# Designing a minibinder against a SufE family protein

The target was a SufE family protein from unclassified Opitutaceae.

Target sequence: MTVRDLQHQLIEDYGFIENRQERLGAIVDAARTQPTFSEDERNETHLVPGCTSRVWLIGEYTEGVCRFRSDCDSPMVRGLVALLCKSYDGVAPADAASTASAVLEELGVTRDLSPTRQNGLAAVRQRIAALARGWM

Starting binder: NRSEIFRALLEFLRALIEFLKRLLRRRDSGISRKELNEQFDILLDAADFIFDAEEEADEEDREEIEEIDKLADEAMDAFFEVLYLRRQ

Predicted starting complex, target first:
């Protein structure tokens, strides 16, 4: 699977929901059911620099593919970061490092965010790329 | 006139946040899901306005826009917390 394939699947899945309120709600709700990080996982090593909301990101590399998990106390940010991470989950490191996912923009949710939160999501993308480059 | 629009937006966001916090504290409410969704639509429209206003802001607007951003973020978080509780 590539970042391009994963983002395309996510854009189709959520893009089926035409109402923007319902679509945003579905994105946020999907992350609500995912396990939160333990206190040991909520540490400074996993904290993404440049986010006003505290966002934790854990990347793993096994058997040639990256895996990404995230957590955040803000329900909206947590949902959007989780969706972004799904665009990169199970891809080769070179792909994660070089390919930017357009999933948030294509689903029209960036307009719902303050500039501060938009910058925070960009910082998450940069952290994913940096972790991936370390596995190349 | 832009200043009056920003002040009206600030007053709206402050009132919405207080309302949502009251719902979180009491969990008793006469508000329907439809009414709550209507408030969310207004909040999303405000977010669009704020997004566009940031491109045209001058130095004198900066403090008000920063406060509006902070309150909009807080309102969004509170809104999803209310939705989470009511889905339980």
């Amino acid at each position: 699977m590539t970042v391009r394939d994963l983002q395309h699947q996510l854009i189709e899945d959520y893009g089926f929901i035409e109402n923007r309120q319902e679509r945003l709600g579905a994105i946020v709700d999907a992350a609500r059911t995912q396990p939160t990080f333990s206190e040991d996982e909520r540490n400074e090593t996993h904290l993404v620099p440049g986010c006003t909301s505290r966002v934790w990101l854990i990347g793993e590399y096994t058997e040639g593919v990256c895996r990404f998990r995230s957590d955040c106390d803000s329900p909206m940010v947590r949902g959007l970061v989780a969706l972004l991470c799904k665009s990169y989950d199970g891809v080769a490191p070179a792909d994660a490092a070089s390919t930017a996912s357009a999933v948030l923009e294509e689903l029209g949710v960036t307009r719902d965010l303050s500039p501060t939160r938009q910058n925070g999501l960009a910082a998450v993308r940069q952290r994913i790329a940096a972790l991936a480059r370390g596995w190349m | 006139n832009r200043s009056e629009i920003f002040r009206a937006l600030l007053e709206f966001l402050r009132a919405l946040i207080e309302f949502l916090k009251r719902l979180l504290r009491r969990r008793d409410s006469g508000i329907s899901r439809k009414e709550l969704n209507e408030q969310f639509d207004i909040l999303l429209d405000a977010a669009d306005f704020i997004f566009d206003a940031e491109e045209e802001a001058d130095e004198e607007d900066r403090e008000e826009i920063e406060e509006i951003d902070k309150l909009a973020d807080e309102a969004m978080d509170a809104f999803f917390e209310v939705l989470y509780l009511r889905r339980q």

All structures and binding outcomes here were computed, and none was measured experimentally.

## Around the target's D112 to R117 stretch

Round 1 combined F40->K in binder helix 2 with D69->E in helix 3. Predicted affinity increased. F40 had rested against target Q21, whereas K40 formed a salt bridge with target D112, and the longer E69 moved from target S114 to T116. The binder shifted, bringing its L44 onto target L113 and S114 and its D48 onto target P115. Neither mutation could be credited alone, and both were carried forward in the current lead.

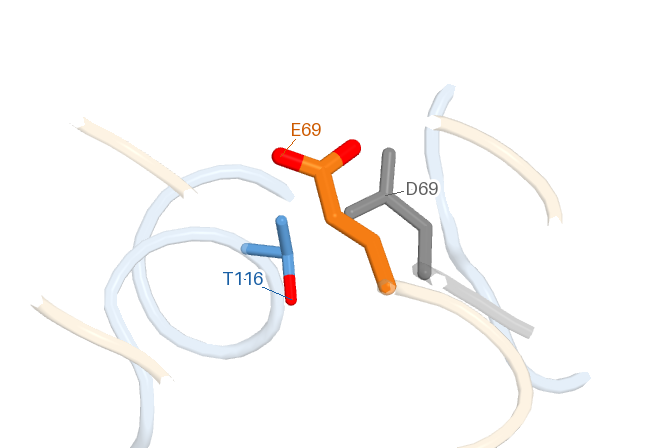
D69->E near target T116, with the old binder laid onto the new pose (old side chain gray, new orange, target residues blue). These views use one predicted model apiece and draw its polar contacts as dashes; some don't hold up in repeat predictions, and the text doesn't count them.

Round 2 paired L44->Y in helix 2 with F80->Q in helix 3. The modelled complex was greatly destabilized, with no reliable placement of the binder. L44 had packed against target D112, L113 and S114, and F80 against target L24, V28 and M76. Tyrosine may have been too bulky, or glutamine too polar for that hydrophobic patch.

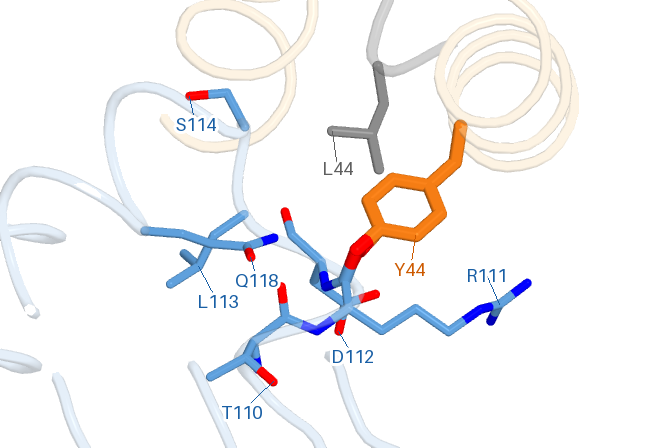
L44->Y beside target residues T110 through S114 and Q118.

Round 3 tried I68->M in helix 3. The model suggested less avid binding than the current lead's. Neither side chain touched the target consistently, yet binder L44, D48 and F51 lost contacts with target S114, P115 and T116, respectively. The effect was presumably indirect, perhaps through packing between the binder's helices.

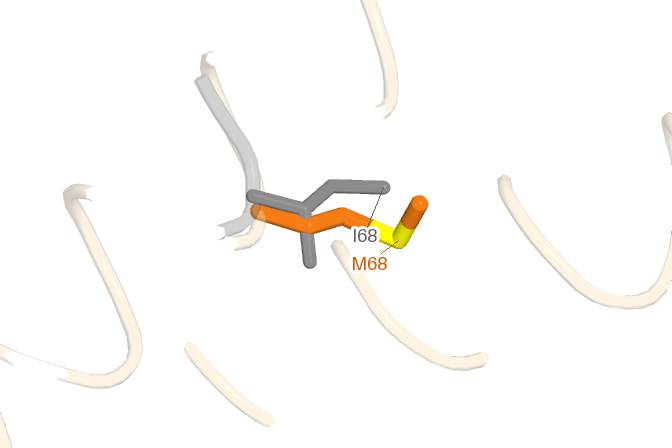
I68->M, with no target residue close enough to draw.

Round 4 brought F51->M in helix 2 and L83->R in helix 3. In short, predicted binding was far worse, and the binder's position became uncertain. F51 had lain against target P115 and T116, while L83 only grazed target Q21. Aromatic rings pack well on proline, so losing one was a plausible cause, though the new arginine could also have contributed.

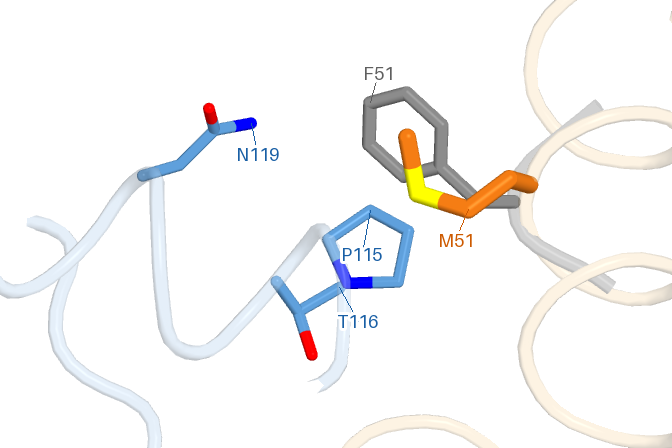
F51->M near target P115, T116 and N119, with the variant laid onto the earlier pose.

Round 5 introduced R33->Y in helix 2 and D73->E in helix 3. Together they sharply reduced predicted binding. Y33 packed against and hydrogen-bonded to target Q21, which R33 had only brushed. D73, however, had hydrogen-bonded to target T52, S114 and T116 and formed a salt bridge with R117, and E73 kept only the S114 bond and the bridge. With the charge preserved, the extra methylene probably misplaced the carboxylate, although it was not tested alone.

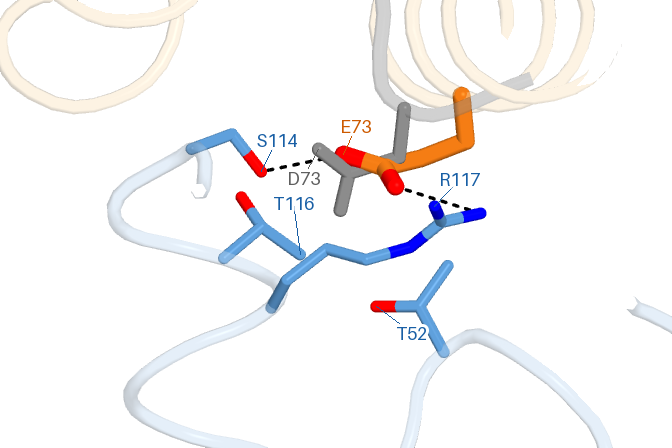
D73->E among target T52, S114, T116 and R117.

## The C-terminal end of helix 3

Round 6 tested L83->Y. In predicted binding, it was a long step backward from the current lead. Leucine had made only glancing contact with target Q21, and the tyrosine variant could not be placed with confidence. So slight a contact did not explain the loss, though, as with arginine in round 4, a larger and more polar side chain may have fitted poorly.

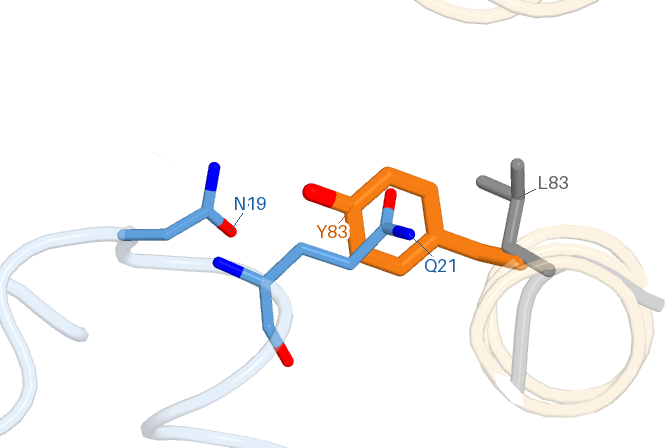
L83->Y near target N19 and Q21, with the variant laid onto the earlier pose.

Round 7 tested E81->M. The variant's computed affinity increased. Both side chains packed against target P75, so no new contact accounted for the gain. Methionine probably suited the nonpolar proline ring better than a charged group that prefers water. M81 joined K40 and E69 in the current lead.

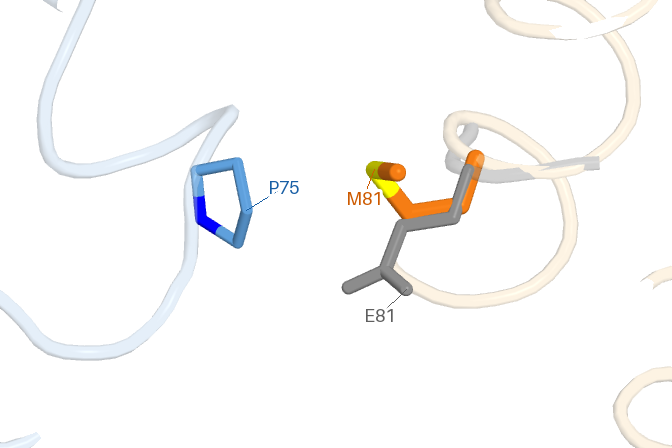
E81->M beside target P75.

Round 8 combined L9->V in helix 1 with Y84->L in helix 3. The pair destabilized the predicted complex. Position 9 had no lasting target contact either way. Y84 had lain along target G25, V28 and D29 and hydrogen-bonded to D29 and R32, while leucine, lacking a hydroxyl, kept only the G25 and V28 packing. Binder D73 also traded its salt bridge with target R117 for a backbone hydrogen bond. The missing tyrosine seemed the likelier cause.

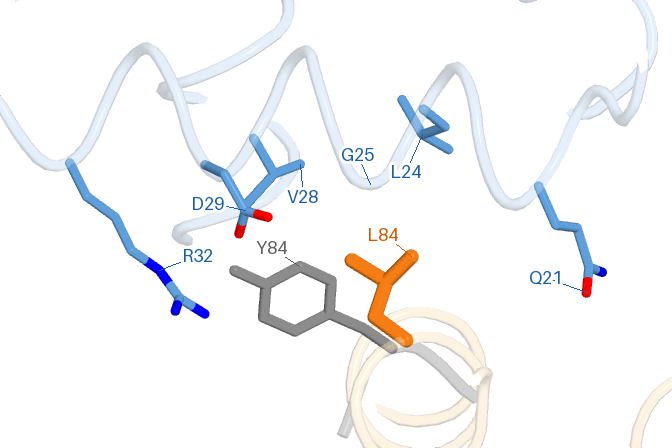
Y84->L facing target Q21, L24, G25, V28, D29 and R32.

## The contact face of helix 2

Round 9 made L44->F and D52->K, both in helix 2. The binder was expected to hold the target much less avidly. F44 kept target D112 but exchanged L113 and S114 for Q21 and L24, while position 52 had no stable contact before or after. The pose shifted, costing the hydrogen bonds that binder R33 and N37 made to target Q21 in the current lead, along with the packing of binder D48 on target P115. The ring may have been a poor fit for leucine's place.

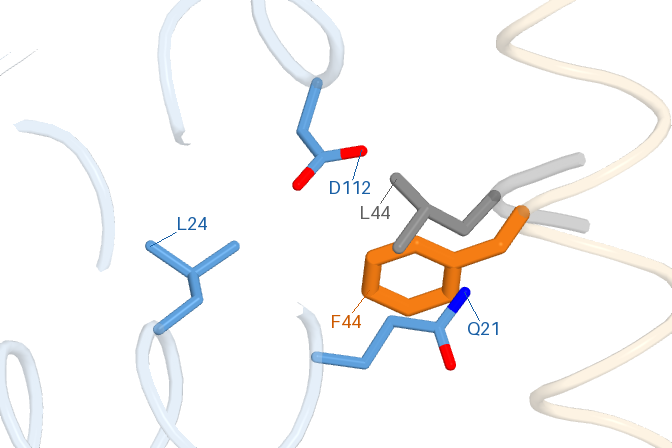
L44->F near target Q21, L24 and D112, with the old binder laid onto the new pose.

Round 10 combined L44->F with A47->L, one helical turn away. The forecast was much worse binding. F44 again turned to target Q21 and L24, and the same Q21 hydrogen bonds and P115 packing disappeared. A47 had skimmed target S114 and P115, and L47 merely skimmed D112. In the shifted pose, binder D48 gained a salt bridge with target R20 but sat near the like charge of D112, a probable penalty.

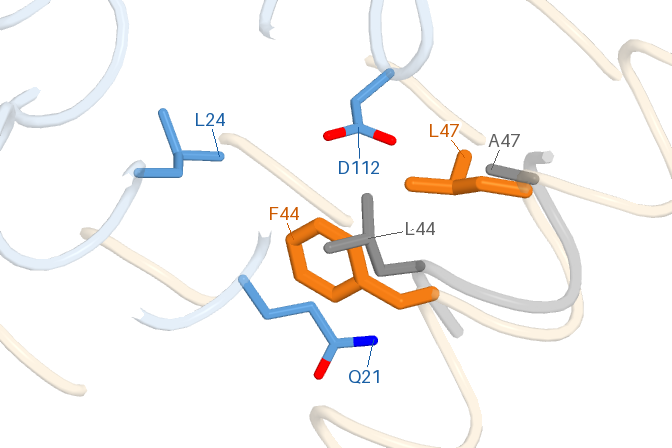
L44->F and A47->L with target Q21, L24 and D112, the old binder laid onto the new pose.

Round 11 tried F51->H alone. It greatly reduced predicted binding. Histidine abandoned target P115 and T116 and scarcely reached R111. The binder moved, losing its R33 and N37 hydrogen bonds to target Q21 and its L44 contact with target L113. A smaller, more polar ring apparently could not replace phenylalanine's hydrophobic face.

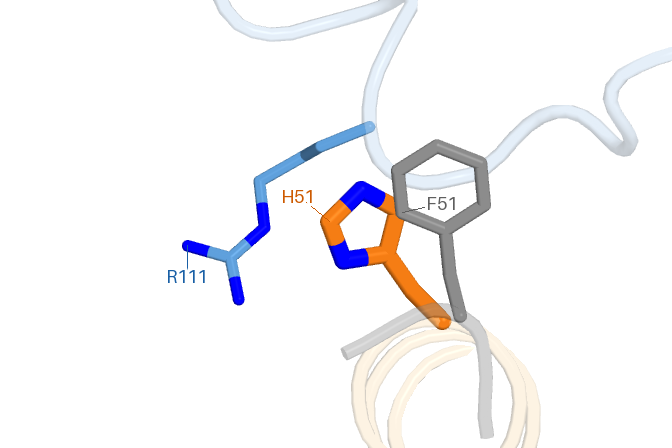
F51->H near target R111, with the old binder laid onto the new pose.

Round 12 paired A47->L in helix 2 with Y84->L in helix 3. Modelled binding fell far behind the current lead's. Like alanine, L47 only grazed target S114 and P115, and L84 retained just target G25 from tyrosine's contacts. Binder L44 lost target L113, and binder D41 came close to the like-charged target D112. The drop exceeded that in round 8, hinting that bulk at 47 added to the cost of losing the tyrosine.

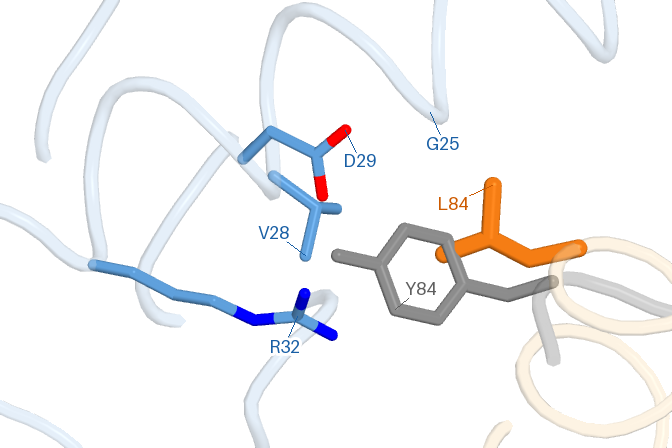
Y84->L facing target G25, V28, D29 and R32.

## Helix 1 and the contacts around target S114

Round 13 made L10->I in helix 1. Predicted affinity was roughly maintained. Neither residue engaged the target persistently, and swapping similar hydrophobic side chains there apparently mattered little. The mutation was not carried forward.

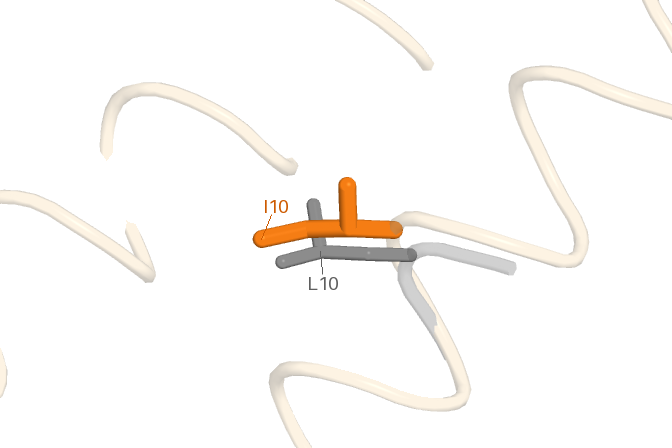
L10->I, with no target residue near enough to show.

Round 14 tested D73->H in helix 3. It severely destabilized the computed complex, leaving no dependable pose. Histidine lacks the negative charge that had paired with target R117, and its ring probably could not reproduce aspartate's hydrogen bonds to target T52, S114 and T116. Taken with round 5, this suggested that both charge and length mattered.

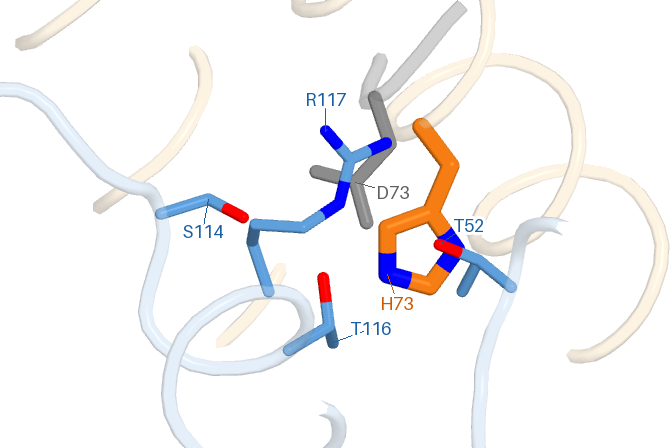
D73->H among target T52, S114, T116 and R117, with the variant laid onto the earlier pose.

Round 15 combined L44->F and F51->H in helix 2. The model pointed to far less avid binding. F44 left target L113 and S114 for Q21 and L24, and H51 left target P115 and T116 to hydrogen-bond with R111. In the shifted pose, binder D48 formed salt bridges with target R20 and R111 and approached D112, much as in the starting design. These new polar contacts evidently did not repay the lost packing and Q21 hydrogen bonds.

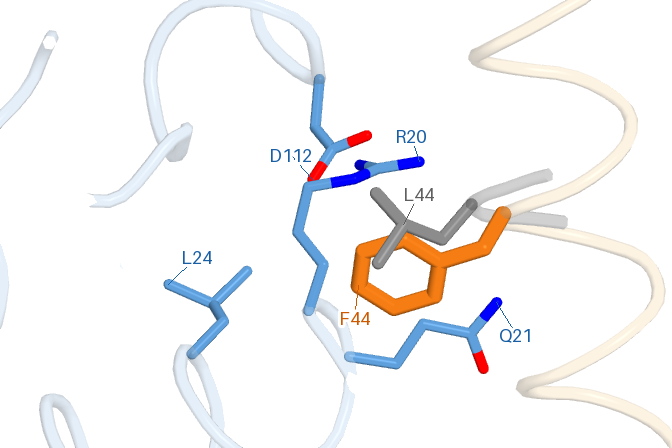
L44->F near target R20, Q21, L24 and D112, with the old binder laid onto the new pose.

Round 16 paired L44->F in helix 2 with A57->G in a binder loop. The prediction was much weaker binding. Position 57 had no regular target contact in either form, and F44 kept only target D112 of leucine's partners. The hydrogen bonds to target Q21 and the packing of binder D48 on target P115 vanished again. Although L44->F was never tested alone, these losses recurred with every partner mutation, which implicated the phenylalanine.

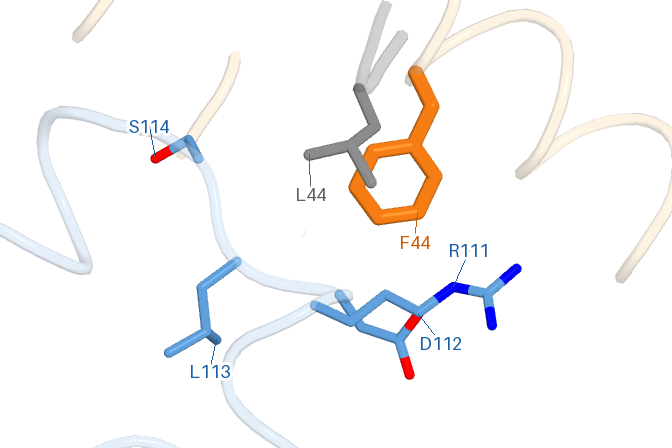
L44->F beside target R111, D112, L113 and S114.

## The interface as a whole

The best design was the lead from round 7, carrying F40->K, D69->E and E81->M. Its interface was confidently modelled, and its predicted binding was far better than the starting binder's.

Final binder: NRSEIFRALLEFLRALIEFLKRLLRRRDSGISRKELNEQKDILLDAADFIFDAEEEADEEDREEIEEIEKLADEAMDAFFMVLYLRRQ

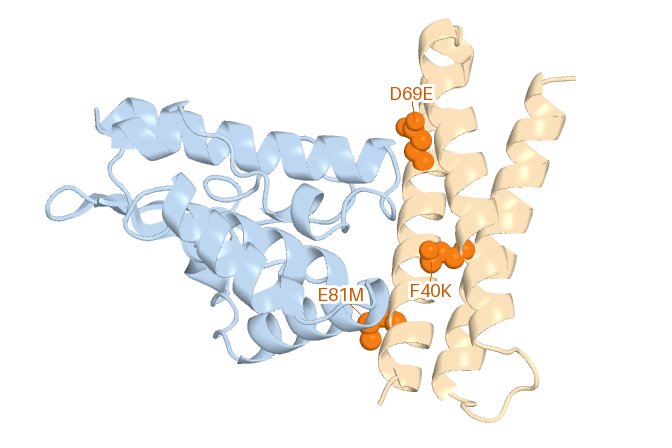
The final complex, with the target pale blue, the binder pale orange and the side chains that differ from the start as orange spheres.

The predictions favored a short, acidic aspartate at binder position 73, hydrogen-bonded to target T52, S114 and T116 and sharing R117 with binder D77. On helix 2, they favored leucine at 44 against target D112 to S114, phenylalanine at 51 against P115 and T116, and probably a small residue at 47. Binder R33 and N37 supplied hydrogen bonds to target Q21. K40 and E69 were favored as a pair, although K40's salt bridge was not among the final design's main contacts.

Along helix 3, the models preferred hydrophobic F80 against target L24, V28 and M76, nonpolar M81 on target P75, and Y84 to combine packing with hydrogen bonds to target D29 and R32. Binder R87 added a salt bridge to target D29.

The predictions argued against aromatic bulk at 44, histidine at 51, a longer or uncharged residue at 73, large polar residues at 83, and removing the rings at 80 or 84, though several of these were tested only in pairs. Even positions with little or no target contact, such as 68 and 83, were best left as they were.